A binder for this site had to cover a hydrophobic patch spanning a helix and neighbouring strands while also satisfying an exposed strand edge and nearby acidic side chains. The target was a DUF6894 domain-containing protein from Methylobacteriaceae, and the binder was a nanobody, numbered sequentially along its chain. All structures and outcomes were computed, so statements about binding describe predicted interface quality and rest on no experiment.

Target sequence: MPHYFFDVHDGVQILDDVGQPFPDIATAKVEAMRIAAGFVCRPSHADEGGAVVIAIRDAPDSVLATVRLGFVVEC

Starting nanobody: QVQLQESGGGLVQAGGSLRLSCAASGNILLILTMGWYRQAPGKEREFVAGIYASGTTEYADSVKGRFTISRDNAKNTVYLQMNSLKPEDTAVYYCAVLAYVSTPDRRSRLYWGQGTQVTVSS

Computed backbone of the complex, before any changes:
Amino acid sequence: MPHYFFDVHDGVQILDDVGQPFPDIATAKVEAMRIAAGFVCRPSHADEGGAVVIAIRDAPDSVLATVRLGFVVEC
Amino acid sequence: QVQLQESGGGLVQAGGSLRLSCAASGNILLILTMGWYRQAPGKEREFVAGIYASGTTEYADSVKGRFTISRDNAKNTVYLQMNSLKPEDTAVYYCAVLAYVSTPDRRSRLYWGQGTQVTVSS
Repeated sequence: MPHYFFDVHDGVQILDDVGQPFPDIATAKVEAMRIAAGFVCRPSHADEGGAVVIAIRDAPDSVLATVRLGFVVEC
Repeated sequence: QVQLQESGGGLVQAGGSLRLSCAASGNILLILTMGWYRQAPGKEREFVAGIYASGTTEYADSVKGRFTISRDNAKNTVYLQMNSLKPEDTAVYYCAVLAYVSTPDRRSRLYWGQGTQVTVSS
């Protein structure tokens, strides 16, 4: 299976050097959406809102897709 | 630092069941994948089961239908329910966790447990 790498941008970068196998990019996009949701659910985002971007790579210089998840908290 | 604590191994008769647990703790930003590998004497470490952040599961052919992997994200814990155990399942079972961390730098890292012995007698 191809390996995909999921870099995270939540104000600062988190690099993925390990990667994970998925059968195709469509499946990797679903995983990226779940990763993004995991970050937005962390307590540091509870009071203001925010955004998380996941860059999906198959090689060091090859970004295949990005997943952008933004949210706001309205009181 | 990230610590993995495995439990649930032991001695069981063929046809029996065991449930392994592995809890991850420490300075973790987010857990991606959790899984289990095993190593029998004189053999290479082999994949047993894995579960992705999405909840998608993957199994080695030799354990399909007998083993079930699950995770509790609130506890950062992965489980392996092993049913219909065979002597061929005898091995040291290792928990593996892929997580985003911030120390020593901001990156993904793969962590391994110390291993727990599973022995299946005939």

Each candidate was made from, and compared with, the incumbent, meaning the best design up to that point.

Arg106Tyr, in CDR3, was predicted to strengthen binding and was carried forward. Tyrosine gave up a salt bridge to target Asp10 and a hydrogen bond to the Gln13 backbone, but still lay against Val12 and Ile14 and paired with the Leu15 backbone. Binder Leu32 also gained contact with target Ile35. Covering the nonpolar side chains apparently mattered more here than pairing charges.

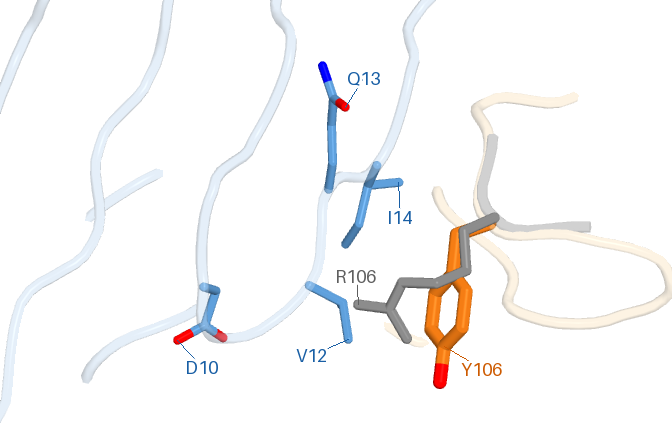
Arg106Tyr with target Asp10, Val12, Gln13 and Ile14, showing the old side chain in gray, the new in orange and target residues in blue. Here and below, any dashes link polar atoms that lie close in one sampled model; the discussion ignores those that don't recur across predictions.

With Leu29Tyr, in CDR1, predicted affinity was much lower. Tyrosine touched target Val12, Ile14, Phe39 and Arg42, but the hydrogen bond from the binder backbone to Arg42 disappeared. Accommodating the ring may have shifted the loop unfavourably.

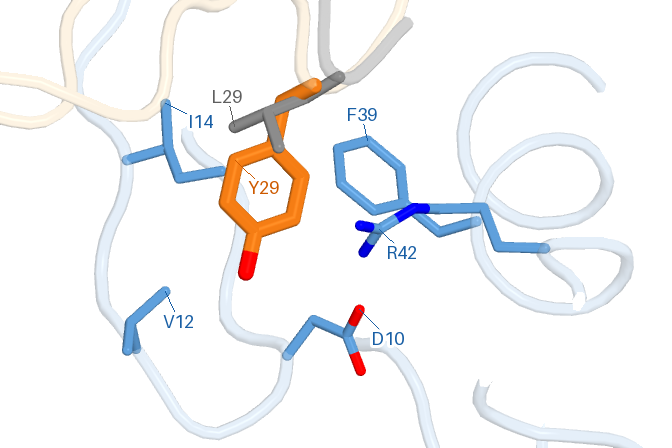
Leu29Tyr with target Val12, Ile14, Phe39 and Arg42.

Leu32Phe + Ser108Phe, in CDR1 and CDR3, made the modelled interaction much weaker and left no reliable bound structure. Leu32 had rested against target Gln20 and Ile35, while Ser108 had hydrogen-bonded along target Leu15, Asp16 and Asp17. Either ring could have been too bulky, but their effects were not separated.

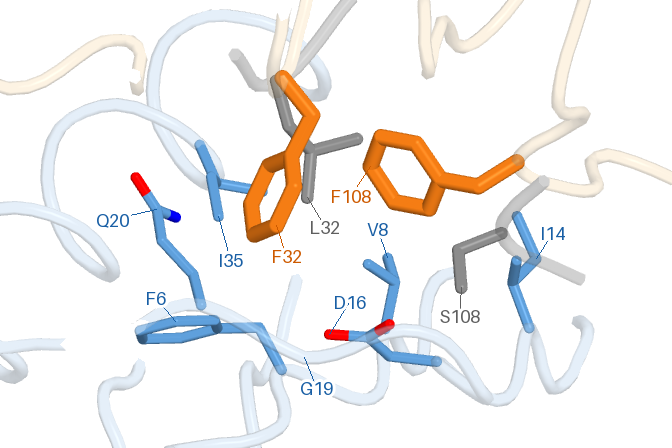
Leu32Phe + Ser108Phe with target Ile14, Asp16, Gln20 and Ile35.

The predicted effect of Leu29Lys + Tyr106Leu, in the same loops, was strongly negative, and the binder could not be placed with confidence. The pair put a positive charge near target Arg42 and removed the ring covering target Val12 and Ile14. Repulsion, poorer packing or both may have contributed.

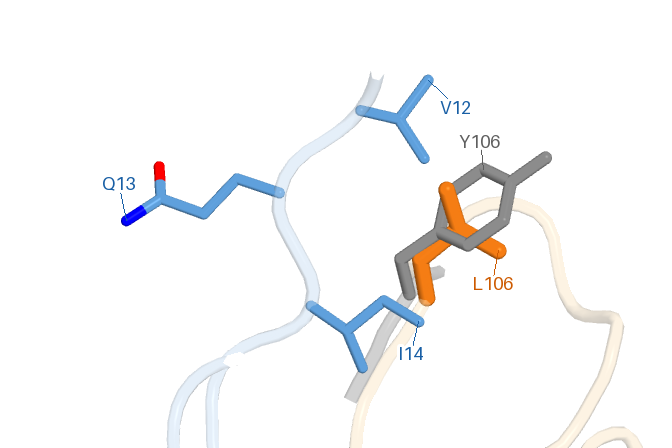
Tyr106Leu with target Val12, Gln13 and Ile14.

Leu98Trp, in CDR3, was predicted to weaken binding greatly. Leucine had touched target Val18 and Gln20, whereas tryptophan reached only Val18. Binder Tyr106 also lost its backbone pairing with target Leu15, suggesting that the large indole disturbed the seating of the loop along the strand.

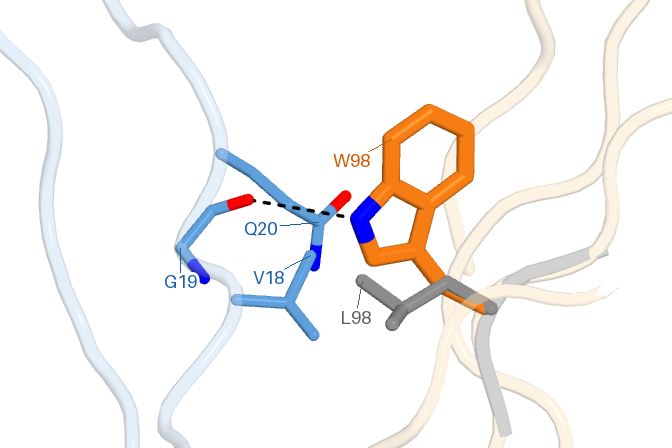
Leu98Trp with target Val18, Gly19 and Gln20.

For the CDR2 candidate Tyr52Lys + Ala53Asp, predicted affinity was far lower, and no dependable binding geometry emerged. Tyr52 had contacted target Gln20, Phe22 and Glu31 and hydrogen-bonded to the Pro21 backbone. Because the backbone of binder Ala53 had bonded to target Glu31, aspartate there may have met charge repulsion, although losing the ring could also have mattered.

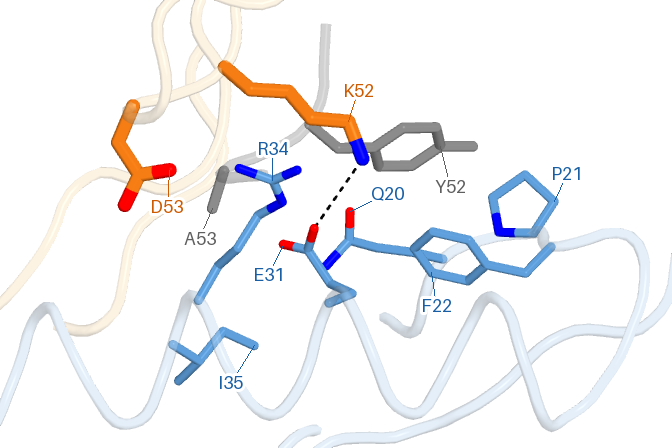
Tyr52Lys + Ala53Asp with target Gln20, Pro21, Phe22 and Glu31.

The modelled interaction got much weaker with Leu30Ile, in CDR1. Isoleucine kept leucine's contacts with Gly38 and Phe39 on the target helix, but both it and binder Tyr100 lost touch with target Ile35. A new hydrogen bond from binder Ser108 to the target Val18 backbone apparently did not offset the reduced coverage of the helix.

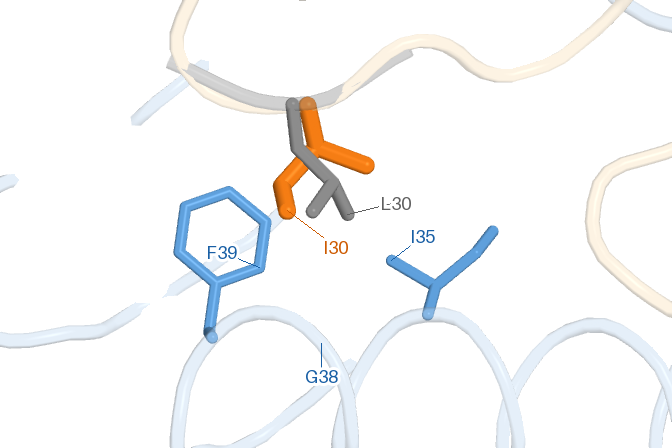
Leu30Ile with target Ile35, Gly38 and Phe39.

Tyr52Arg + Tyr100Phe, in CDR2 and CDR3, had a positive predicted effect and became the incumbent. Arginine preserved the contacts with target Pro21, Phe22 and Glu31 and added a hydrogen bond to Gln20; its charge plausibly suited the acidic surroundings. Phenylalanine, lacking the hydroxyl, lost a hydrogen bond to the target Phe6 backbone. It stayed against target Val8, Ile14 and Phe39 and exchanged Ile35 for Asp16. Binder Ser108 gained a bond to the target Val18 backbone. Neither substitution could be credited alone.

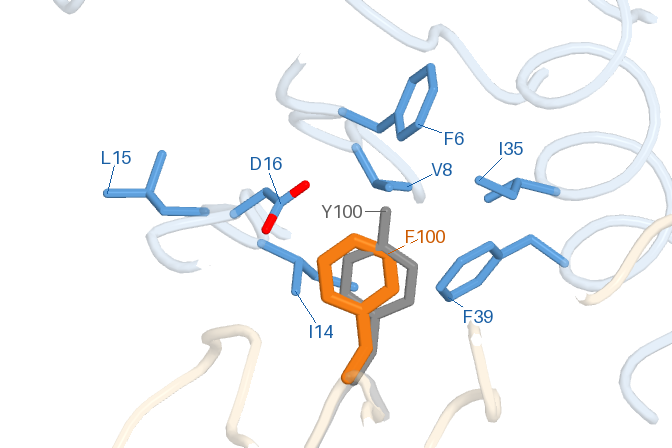
Tyr100Phe with target Phe6, Val8, Ile14, Asp16, Ile35 and Phe39.

Thr33Ser, in CDR1, left predicted affinity about the same and was not adopted. Without the methyl group, the packing against target Gln20 dwindled to a glancing contact, which suggested that it had contributed little.

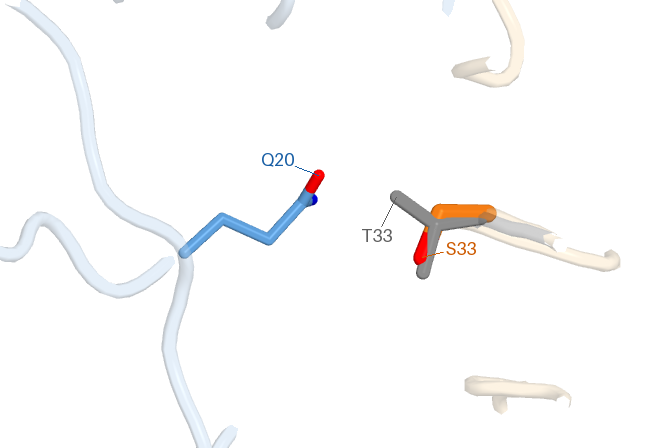
Thr33Ser with target Gln20.

The predicted effect of Leu30Phe, in CDR1, was roughly neutral, so leucine stayed. The ring covered the same target residues, Ile35, Gly38 and Phe39. Elsewhere, binder Leu29 lost its backbone bond to target Arg42, and binder Leu98 lost contact with target Gln20. The extra bulk seemed tolerated but unproductive.

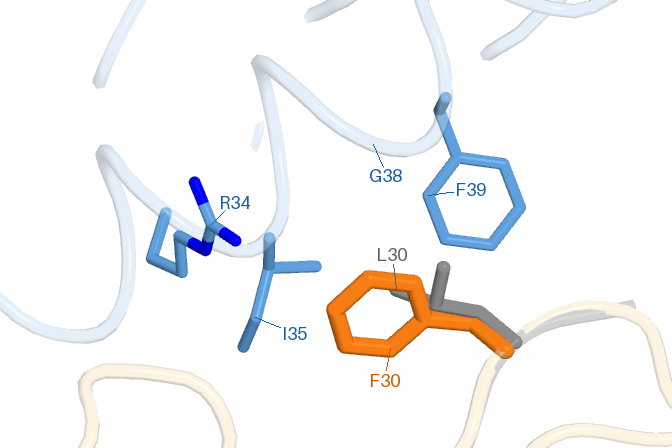
Leu30Phe with target Arg34, Ile35, Gly38 and Phe39.

Thr33Tyr + Tyr106Phe, in CDR1 and CDR3, was predicted to weaken binding. Despite its size, Tyr33 only grazed target Gln20, and binder Leu29 lost its bond to target Arg42. Phe106 retained the contacts with target Val12, Ile14 and Leu15. This pattern pointed tentatively to position 33, though a role for the lost hydroxyl was not excluded.

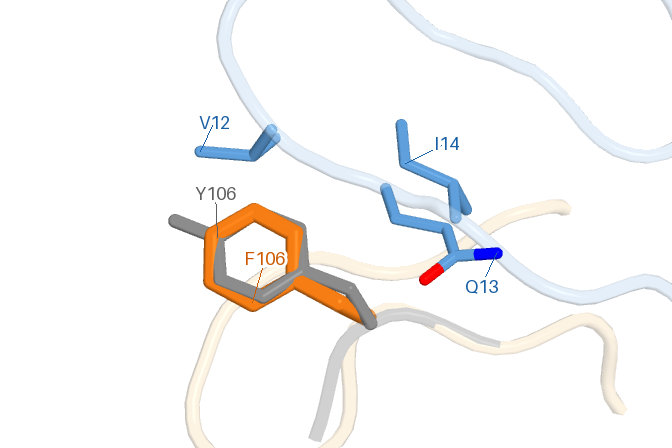
Tyr106Phe with target Val12, Gln13 and Ile14.

Ser108Ile, in CDR3, gave much lower predicted affinity and no trustworthy model of the complex. Serine had hydrogen-bonded to target Asp16 and to the backbone of Leu15, Asp17 and Val18. A branched hydrocarbon could not replace the hydroxyl's bonds and probably crowded this polar stretch, as phenylalanine may have done earlier.

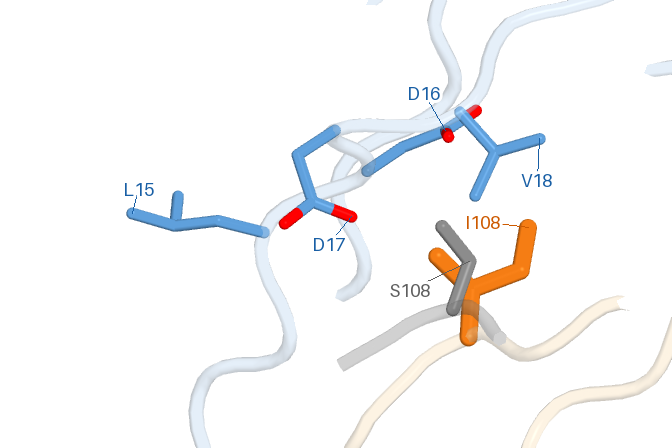
Ser108Ile with target Leu15, Asp16, Asp17 and Val18.

With Ala53Trp, in CDR2, the modelled interaction got stronger, and the substitution was kept. The backbone bond to target Glu31 survived, while tryptophan spread over Arg34, Ile35 and Gly38 and hydrogen-bonded to the Arg34 backbone. Binder Phe100 gained contact with target Phe6, and binder Leu98 lost target Gln20. The benefit probably came from covering helix surface beyond alanine's reach, where glycine left room for a flat ring.

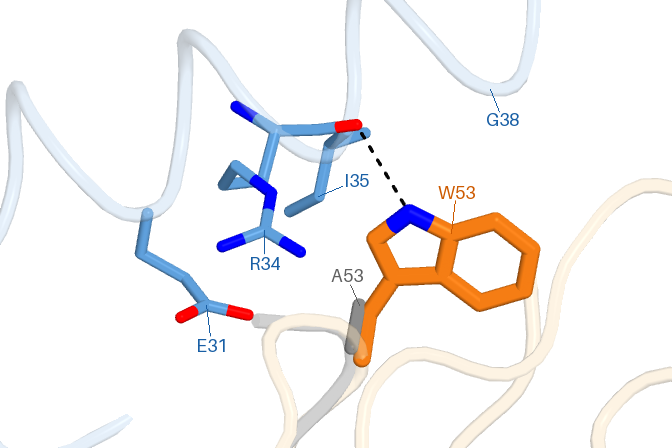
Ala53Trp with target Glu31, Arg34, Ile35 and Gly38.

Ser54Asp, in CDR2, had a strongly negative predicted effect. Aspartate formed a salt bridge with target Arg34 but forfeited serine's backbone and side-chain hydrogen bonds to target Glu31. Binder Arg52 also lost its bond to target Gln20 and its packing against Glu31, and binder Thr33 no longer lay against Gln20. Repulsion between the carboxylates plausibly unsettled this whole region.

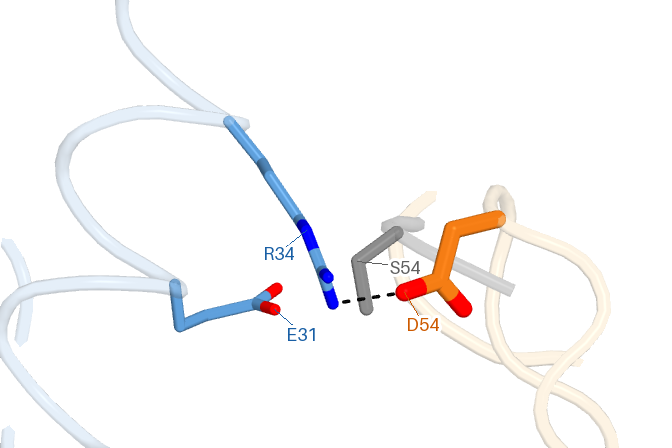
Ser54Asp with target Glu31 and Arg34.

Predicted affinity was lower for Phe100Met, in CDR3. Methionine still reached target Val8, Ile14 and Phe39 but missed Phe6 and Asp16, and binder Ser108 lost its bond to the target Val18 backbone. A slender, flexible chain seemed to fill this hydrophobic site less well than a ring.

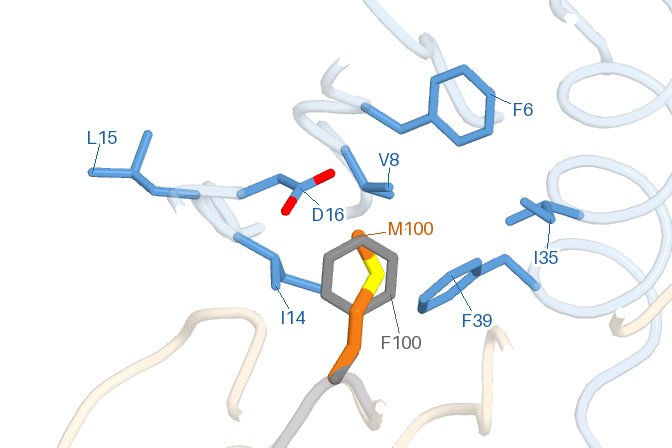
Phe100Met with target Phe6, Val8, Ile14, Asp16 and Phe39.

Leu30Ile, repeated on the updated incumbent, left the modelled interaction essentially unchanged and was not retained. Isoleucine again kept target Gly38 and Phe39 and lost Ile35. Binder Trp53 now covered that residue and Phe100 had no contact with it to lose, which may explain why the earlier penalty did not recur.

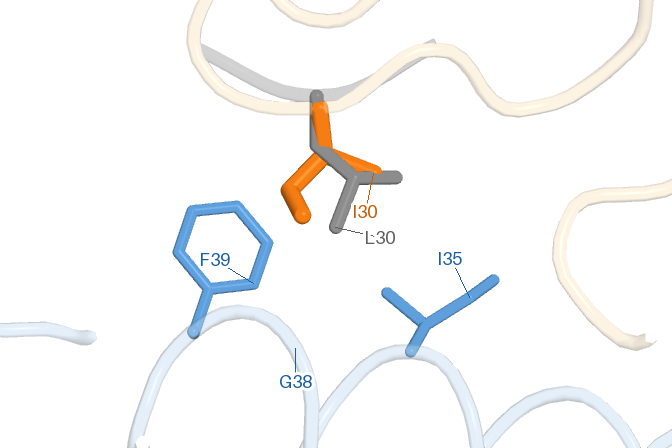
Leu30Ile with target Ile35, Gly38 and Phe39.

Glu58Ile, in CDR2, had no appreciable predicted effect, and the incumbent stood. Glutamate had only brushed target Met1, and isoleucine made no persistent contact, consistent with a position at the margin of the interface.

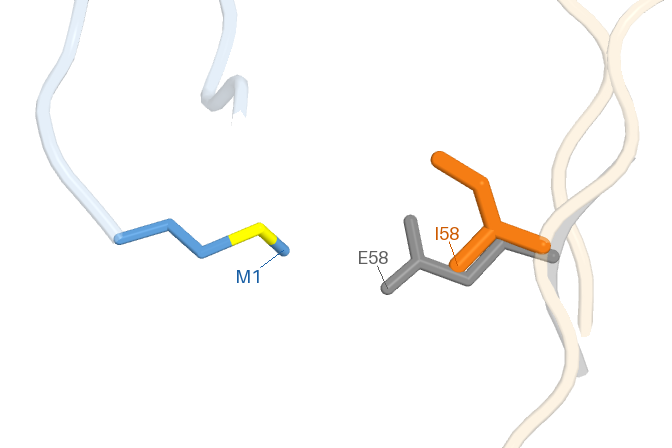
Glu58Ile with target Met1.

Ser54Asn, in CDR2, was predicted to weaken binding sharply, leaving the binder's placement uncertain. Since asparagine is neutral, charge alone could not account for both results at this position. More likely, the close approach to target Glu31 and Arg34 depended on serine's small size and hydroxyl geometry.

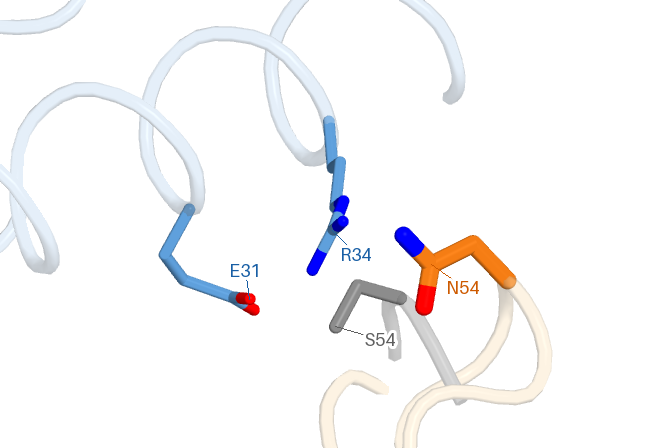
Ser54Asn with target Glu31 and Arg34.

The best design overall carried Tyr52Arg + Ala53Trp + Tyr100Phe + Arg106Tyr. Its predicted affinity was far higher than that of the starting nanobody, and its interface was modelled with confidence.

Final nanobody: QVQLQESGGGLVQAGGSLRLSCAASGNILLILTMGWYRQAPGKEREFVAGIRWSGTTEYADSVKGRFTISRDNAKNTVYLQMNSLKPEDTAVYYCAVLAFVSTPDYRSRLYWGQGTQVTVSS

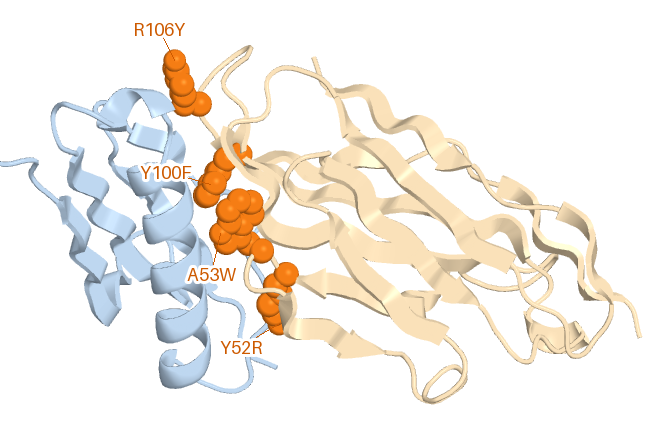
The whole final complex, with the target in pale blue, the binder in pale orange and side chains that differ from the start as orange spheres.

Taken together, the predictions favoured aromatic side chains at three binder positions: Trp53 on the target helix, Phe100 among target Phe6, Val8, Ile14 and Phe39, and Tyr106 over target Val12 and Ile14. Binder Leu30 supplied further hydrophobic cover for the helix, and Arg52 donated hydrogen bonds to target Gln20 and Pro21, although it arrived only alongside Phe100. The predictions equally favoured small hydroxyl side chains at the acidic sites, with binder Ser54 facing target Glu31 and binder Ser108 facing target Asp16, together with intact backbone pairing between CDR3 and target Leu15. Binder position 33 tolerated serine and position 58 tolerated isoleucine, without gain. The changes to avoid, by these predictions, were larger residues at binder positions 54 and 108, bulky rings at 29 and 98, and loss of the ring at 100.